# Nanobody swaps against a Niabella thioredoxin domain-containing protein

The target was a thioredoxin domain-containing protein from Niabella, possibly one domain of it: MKYFLAFFFFFTVVNNPVPAQNNPSLIKDTAVIDKNSYAPDLEFFTDYSKINSLKQLREKLKGSPVFIDLWASWCGPCRREFYYKDSLDAFLKDQGVKMLYLSMDDEAHETQWKDLLKFLKMGGMHMRANTALQYDLSRIIWKQNGGFSIPRYILLSKEGTVLSNKMLRPSDGALLYQQIRSLLGK

The starting binder was a 121-residue nanobody (VHH): EVQLVESGGGLVQAGGSLRLSCAASGRTSGIFVVGWFRQAPGKERTFVARILAEAGSTYYADSVKGRFTISRDNAKNTVYLQMNSLKPEDTAIYYCAALSWEDERTLKTYWGQGTQVTVSS

Here is the predicted structure of the unmutated complex.
């Protein structure tokens, strides 16, 4: 079944393993990038690889409203929205709303996701959706079985309730900010 | 495939200047960002600066801000690191790195071989 093999994006049974353990240059180059190469305020959501459902994520996020950015390293339109990050961050902080970046990169792209965060110096709270969470989000947000369309933005209440799973974008500026205020009853 | 070749390293007295070059070749149209990293003796490789290929947006580590300038020459497929007011603690092997799109979804990191910068007191 082609979709089961999508875990490795059509990796053949011949599996061309990167013999990373037997290639000191590749191991050294990827392994020696200092953790301080991230933005100073970057945090990874604790145990993000073990969050398997939107319900589980919402439970862990209770306590504050949360604006969730569903993106991926390969998504050009998503990355273009990062131009508006500083303005959005200021507004969210003013409103007591937390920001969470939730990458839809698959497991095979864990390294490229992290490398991109380092090179872009992206701050804030970050996680990558594991396969189970991606399928749960696909089913709930997009009504599909593994398919999704990003960029996508979700707003959660402080109780973890999904106030909207199709928010305006950071580039919408004041219109987005008004939408957030309205949904939070402000 | 992308190949990166650094040049311009050398020995310089404290307070001096050097300009490093990173020449890119191969499939350069996919390059999204180019950065400089450095590895001091006995230390891990750390971020210095980067420049986005399209927007030209730059970012600098706090330790070099105001002294180093990253720039590019698109006609030559070359990124530069102008290093001014050098200090002994800038002594390191300097590596050029690029993130390049291999296809619509695959981003790959390429590294140069490094160039030694030694700043004597």
């Amino acid at each position: 079944m082609k979709y089961f093999l999508a875990f490795f994006f059509f990796f053949t049974v011949v599996n061309n393993p990167v013999p990373a353990q037997n290639n000191p240059s590749l191991i050294k180059d990827t392994a020696v990038i200092d953790k301080n190469s991230y933005a100073p305020d970057l945090e990874f959501f604790t145990d993000y690889s073990k969050i398997n459902s939107l319900k589980q994520l919402r439970e862990k996020l209770k306590g504050s409203p949360v604006f969730i950015d569903l993106w991926a390293s390969w998504c050009g339109p998503c990355r273009r929205e990062f131009y508006y990050k500083d303005s959005l961050d200021a507004f969210l902080k003013d409103q007591g709303v937390k920001m969470l970046y939730l990458s839809m990169d698959d497991e095979a792209h864990e390294t490229q996701w992290k490398d991109l965060l380092k090179f872009l110096k992206m701050g804030g709270m970050h996680m990558r959706a594991n396969t189970a969470l991606q399928y749960d989000l696909s089913r709930i947000i997009w009504k599909q079985n593994g398919g999704f369309s990003i960029p996508r933005y979700i707003l959660l209440s402080k109780e973890g309730t999904v106030l909207s799973n199709k928010m305006l974008r950071p580039s919408d500026g004041a219109l987005l900010y008004q939408q957030i205020r309205s949904l939070l009853g402000k | 495939e992308v190949q990166l070749v650094e040049s311009g390293g050398g020995l310089v007295q404290a307070g001096g200047s050097l300009r490093l070059s990173c020449a890119a070749s191969g499939r350069t149209s996919g390059i999204f960002v180019v950065g400089w990293f450095r590895q001091a003796p006995g230390k891990e490789r750390t971020f210095v600066a980067r420049i986005l290929a399209e927007a030209g947006s730059t970012y600098y580590a706090d330790s070099v801000k105001g002294r180093f300038t990253i720039s590019r020459d698109n006609a030559k497929n070359t990124v530069y690191l102008q290093m001014n007011s050098l200090k002994p603690e800038d002594t390191a092997i300097y590596y050029c790195a690029a993130l390049s799109w291999e296809d619509e979804r695959t981003l790959k990191t390429y590294w140069g071989q490094g160039t030694q910068v030694t700043v004597s007191s």

The site centred on the target's helical stretch from Q112 to L120, flanked by W74, R79 and K121. The binder's V33, A97 and L99 gathered around target F119, its CDR3 reached toward W74 and Q112, and its framework lay against target I33 and D34. Numbering is sequential along each chain, rather than by an antibody scheme. Every structure and binding outcome here was computed, and none came from experiment.

## CDR3 beside R79 and D115

W101→F/T109→K was predicted to be advantageous over the starting design. The smaller ring at 101 kept its packing on target W74 and R79 but let go of S73. At 109, threonine's hydrogen bond to target D115 became a lysine salt bridge, with added packing on F119. Pairing opposite charges plausibly helped, although this comparison could not divide the credit. The variant became the running best, and both swaps were carried forward.

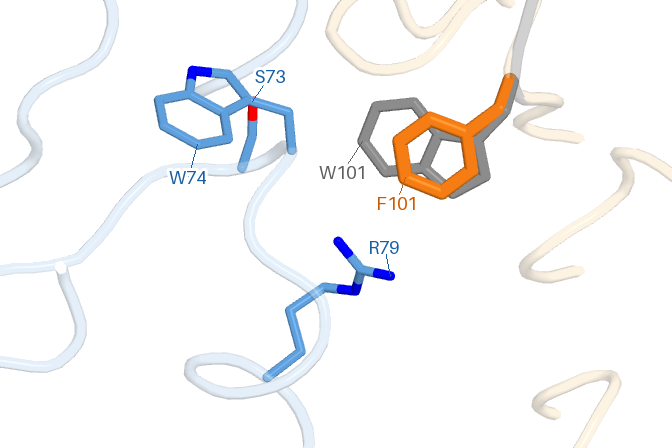
W101→F near target S73, W74 and R79, with the old binder laid onto the new pose; in close-ups the old side chain is gray, the new one orange and target residues blue. The close-ups each come from a single predicted structure, whose polar contacts are dashed; some don't hold up in repeat predictions, and the text doesn't count them.

## CDR2 and the edge near K121

Y59→E was predicted to be harmless, scoring about level with the running best. Glutamate packed on target K121 as tyrosine had, but formed no salt bridge despite the opposite charges. In the shifted pose, binder L99 lost target D115 while R45 reached target A31. The swap was not kept.

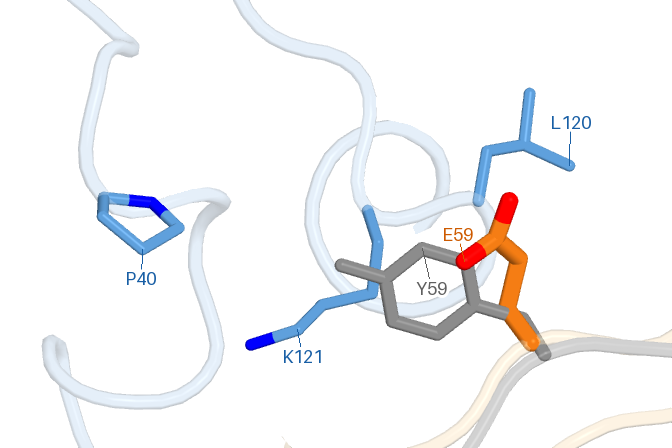
Y59→E beside target P40, L120 and K121.

With Y59→M/T106→H, predicted affinity decreased. Methionine still lay on target K121, and position 106 in CDR3 only grazed target H109 and Q112 before and after. The notable losses were elsewhere: binder F32 left target L120, and L99 and K109 stopped packing on D115. Looser packing along this helix may explain the decline, but neither swap could be singled out and both were dropped.

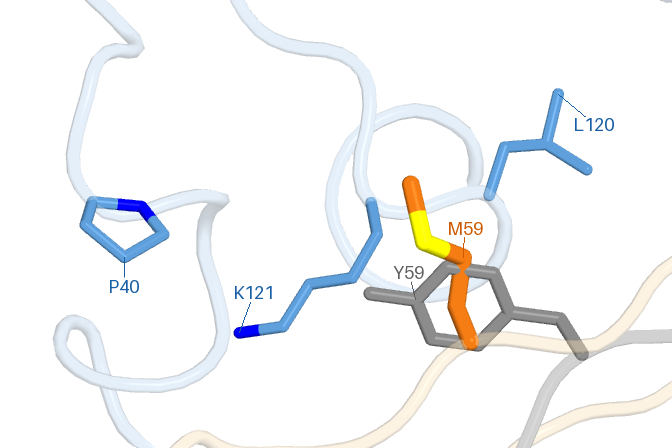
Y59→M beside target P40, L120 and K121.

A53→W made the modelled interaction stronger. Neither residue made steady contact with the target, so the contacts did not explain the gain. The pose shifted, and the bulky ring may have acted indirectly through the shape of CDR2. W53 joined the running best.

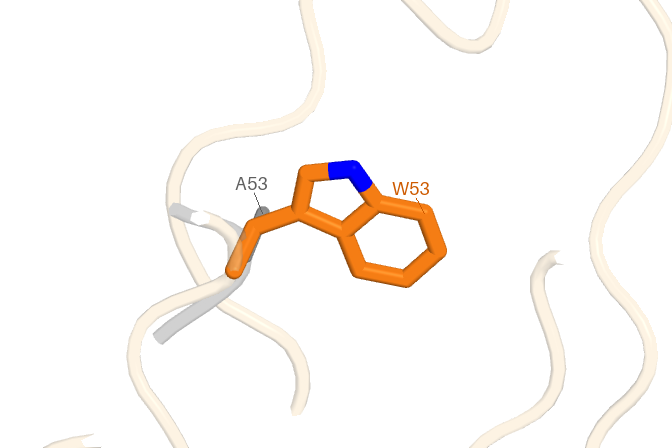
A53→W, with no target residue close enough to be drawn.

## The loops around R79 and Y83

For E104→P, the predicted effect was positive. Glutamate had only brushed target W74, whereas the proline's backbone hydrogen-bonded to target R79. Proline restricts a loop's motion and may have held its own carbonyl in a suitable position. As the pose moved, binder F32 and E54 gained packing on target Y83 and V33 reached L120, though R50 lost its hydrogen bond to the target F119 backbone. This variant became the running best.

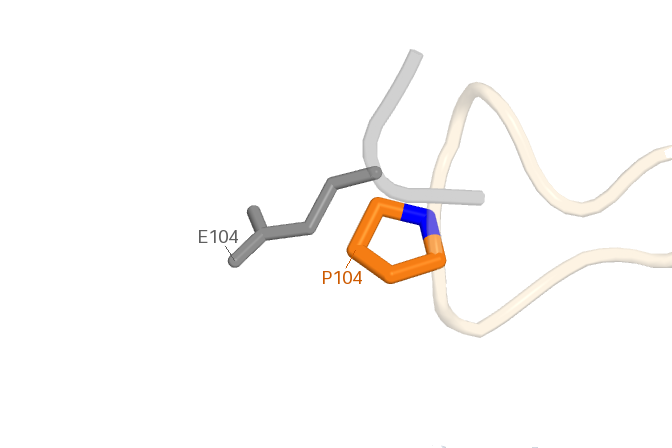
E104→P, with no target residue near enough to be shown.

A55→P in CDR2 was predicted to be harmful. Proline packed on target Y83 just as alanine had, but neighbouring E54 lost that ring. Binder F101 also left target L116, and the bond from P104 to target R79 disappeared. Stiffening this turn may have displaced the other loops, and A55 was retained.

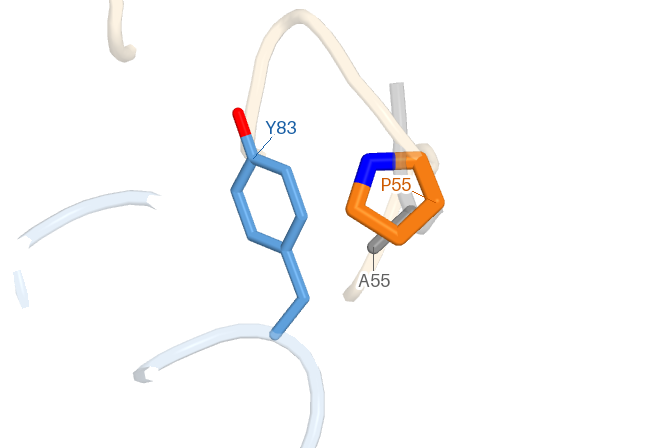
A55→P next to target Y83.

After F32→W/G35→F, predicted affinity decreased sharply. F32 in CDR1 had spanned target R79, Y83, L116 and L120; in a different pose, tryptophan lay on L116 and F119 instead. G35 had been marginally in touch with target F119, and its replacement found no steady partner. Extra bulk at either position could have prevented the earlier fit. Neither swap was kept.

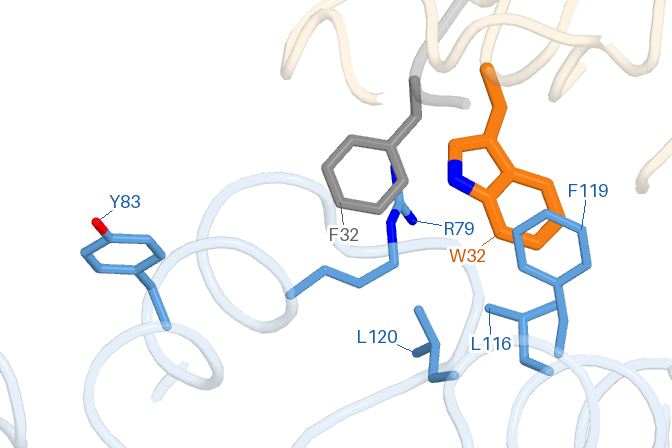
F32→W among target R79, Y83, L116, F119 and L120.

The modelled interaction got weaker with A55→E/Y59→W. Tryptophan preserved the packing on target K121, but glutamate lost alanine's contact with target Y83, and binder F32 and E54 came off that ring too. New framework contacts with target I33 and F119 apparently did not compensate. A charged side chain may suit the Y83 surface poorly, though W59 could also have contributed. The pair was discarded.

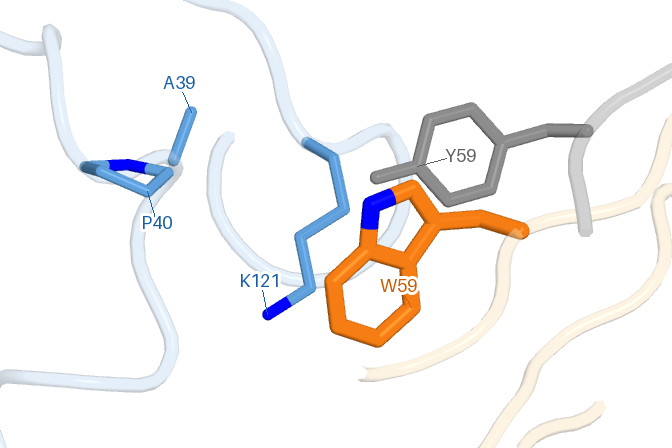
Y59→W beside target A39, P40 and K121.

## CDR3 along Q112 and toward D29

L107→T/K108→Y was predicted to be severely damaging. L107 had packed on target Q112 and L116 and hydrogen-bonded to Q112 through its backbone, while K108 had no steady partner. No reliable pose emerged for the variant, so its contacts could not be read. Replacing leucine with a shorter, polar residue is a possible but uncertain cause. The running best stood.

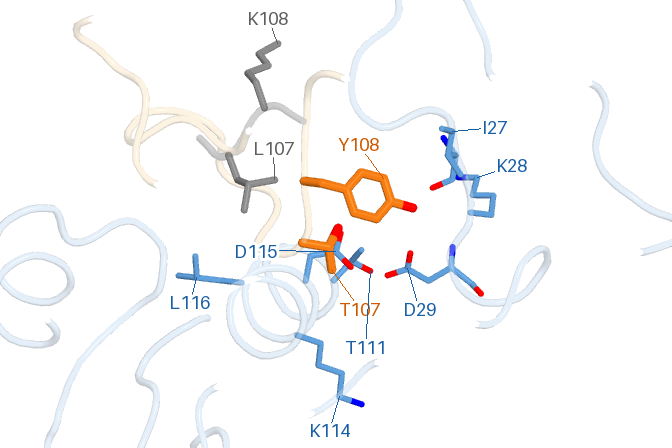
L107→T/K108→Y laid onto the earlier design's pose, near target I27, K28, D29, T111, K114, D115 and L116.

K109→T, a return to the starting residue, had a strongly negative predicted effect. In the running best, K109 had by now moved from target D115 to a salt bridge with D29 and a backbone hydrogen bond to S25. Threonine made neither and only skimmed D115, while binder F32 lost target Y83 and P104 lost R79. This single swap showed that the lysine mattered in this design, and it stayed.

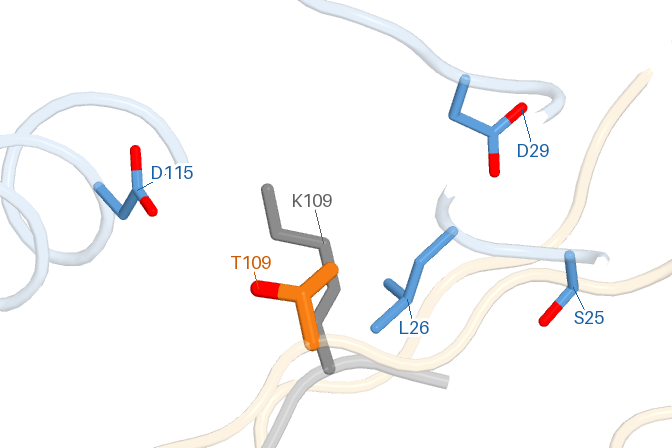
K109→T with target S25, L26, D29 and D115.

K109→A was predicted to be very harmful. Alanine lost the links to target S25 and D29 and made only glancing contact with L26. Binder F101 slid from target L116 toward S73 and W74, and F32 and E54 left Y83. Together with the threonine result, this suggested that a long, positive side chain helped secure the whole pose. K109 was kept.

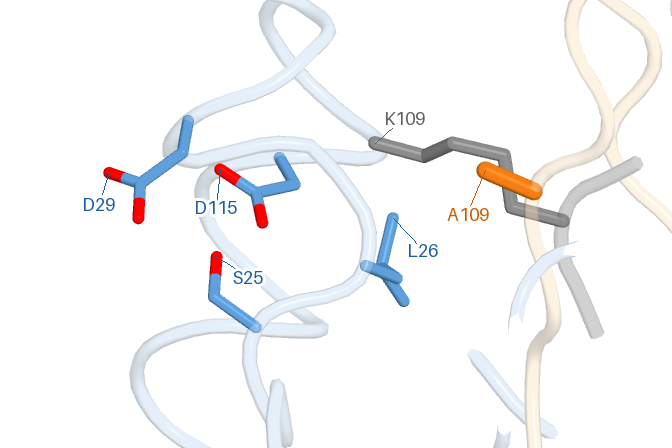
K109→A with target S25, L26, D29 and D115.

With L107→W, the modelled interaction became much weaker. Tryptophan packed on target Q112 and D115, giving up leucine's contact with L116 and its backbone bond to Q112. The backbone bonds from binder R105 to target Q112 and from P104 to R79 also went. Leucine's size probably let this stretch of CDR3 sit close enough for those bonds, and it remained in place.

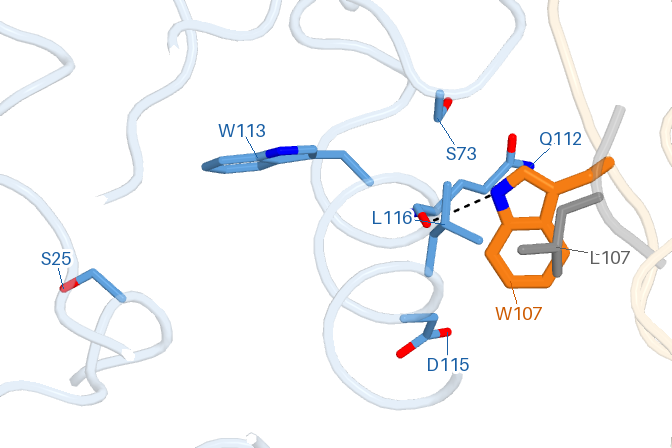
L107→W among target S25, S73, Q112, W113, D115 and L116.

## Ring contacts in CDR2 and CDR1

Y59→F was predicted to be tolerated, with no clear gain or loss. Phenylalanine packed on target K121 as tyrosine did, suggesting that the hydroxyl added little. The running best kept Y59.

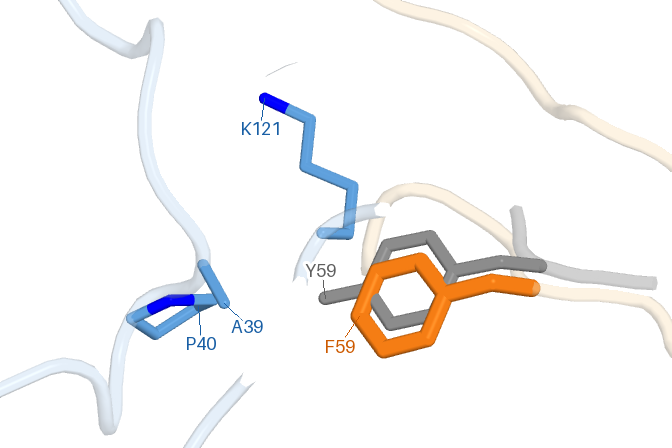
Y59→F beside target A39, P40 and K121.

F32→L left predicted affinity about unchanged. Leucine retained target R79 but lost Y83, L116 and L120, and binder L52 and E54 also left Y83. Meanwhile the framework engaged target I33 and D34, including a backbone-to-backbone bond from binder R45 to D34. These gains may have offset the losses, so Y83 packing did not appear indispensable. The swap was not adopted.

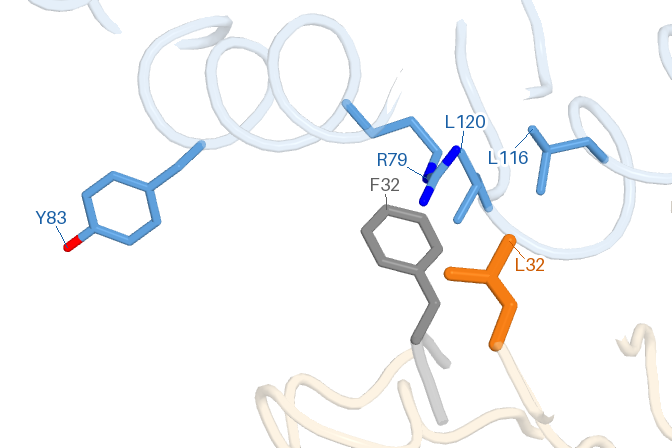
F32→L among target R79, Y83, L116 and L120.

## The CDR3 tip near W74

The predicted effect of F101→G/R105→Y was negative. Glycine gave up the ring's packing on target R79 and L116. R105 had lain on target W74 with its backbone bonded to Q112, whereas tyrosine's backbone bonded to target H109 instead. Binder P104 also lost R79. Lost packing and a more flexible loop could both have contributed, and neither swap was carried forward.

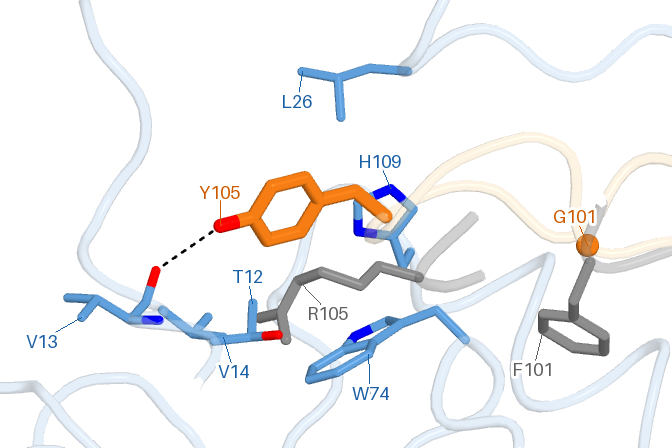
F101→G/R105→Y, with the old binder laid onto the new pose, near target T12, V13, V14, L26, W74 and H109.

R105→L alone decreased predicted affinity. Leucine still packed on target W74, but the backbone bond to Q112 vanished, as did binder F101's contact with L116 and P104's bond to R79. Arginine's long, positive side chain can lie favorably against an indole ring, which may have helped position the loop's backbone. R105 stayed.

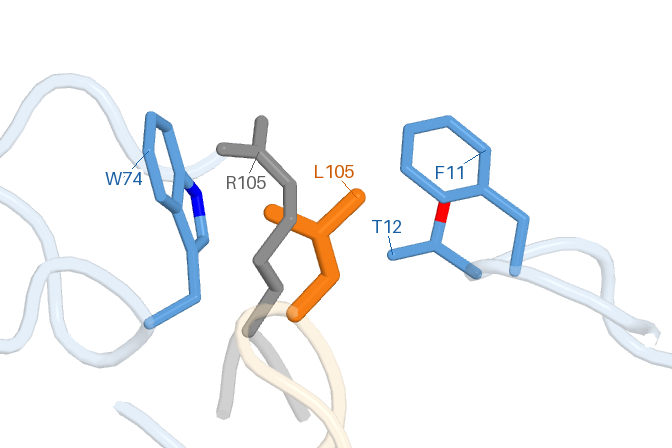
R105→L, with the old binder laid onto the new pose, near target F11, T12 and W74.

## The surface from F119 to K121

Y59→L/A98→L was predicted to be damaging. L59 still packed on target K121, and position 98 in CDR3 stayed at the margin of target F119 despite its added bulk. Binder L99 regained target D115, but F32 lost Y83, and both F32 and V33 lost L120. A poorer seat for CDR1 may account for the decline. The pair was not kept.

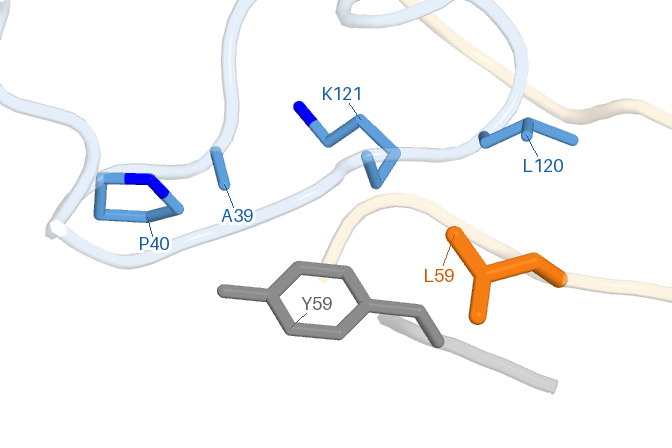
Y59→L, from the paired variant, beside target A39, P40, L120 and K121.

For Y59→L on its own, the modelled interaction got far weaker. Contact with target K121 persisted, but binder V33 and R50 left L120 and F32 left Y83, while the framework gained target D34 and S37. Leucine could therefore account for the preceding loss without A98→L. Since glutamate had been tolerated here in an earlier design, a simple need for a ring does not fit, and the local contacts did not explain the size of the drop. The running best was unchanged.

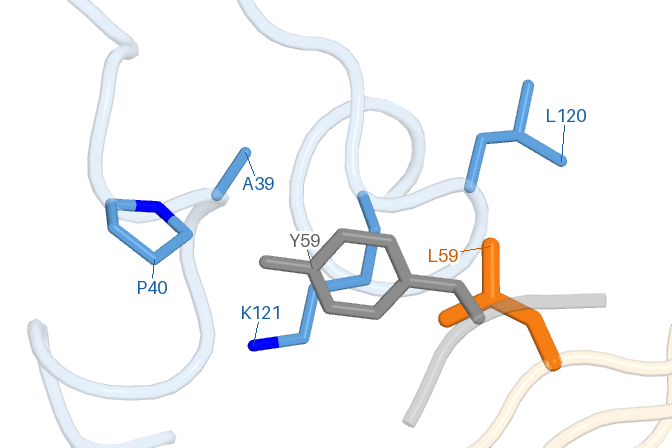
Y59→L alone beside target A39, P40, L120 and K121.

## The complex and the target's preferences

The best design overall carried A53→W/W101→F/E104→P/T109→K: EVQLVESGGGLVQAGGSLRLSCAASGRTSGIFVVGWFRQAPGKERTFVARILWEAGSTYYADSVKGRFTISRDNAKNTVYLQMNSLKPEDTAIYYCAALSFEDPRTLKKYWGQGTQVTVSS

Its predicted binding was far stronger than that of the starting nanobody, and its interface was modelled with confidence.

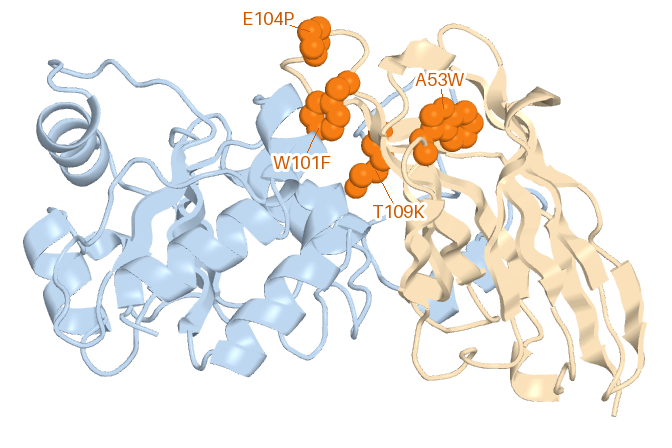
The whole final complex, with the target pale blue, the binder pale orange and side chains that differ from the start as orange spheres.

The predictions favor a hydrophobic centre over target L116, F119 and L120, supplied here by binder F32, V33, F37, A97, L99 and F101, with R50 bonding to the target L120 backbone. Most of these positions were never varied. Position 32 accepted phenylalanine or leucine.

In CDR3, they favor a long, positive side chain at 109 within reach of target D29, leucine at 107 against Q112 and L116, arginine at 105 on W74, and proline at 104 near R79. The last three also bonded to the target through their backbones, so loop shape probably matters alongside side-chain chemistry. In CDR2, they favor tryptophan at 53 for reasons the contacts leave open, alanine at 55 against target Y83, and tyrosine or phenylalanine at 59 on K121, where glutamate was also tolerated.

The predictions argue against short, neutral residues at 109, tryptophan at 107, leucine at 59 or 105, and proline at 55. Enlarging 32 and 35 together was also disfavored, as were the other discarded pairs, though their individual swaps mostly remain unresolved. Several weaker variants kept their local contact while losing others across the interface, so each swap is best judged by the whole modelled pose.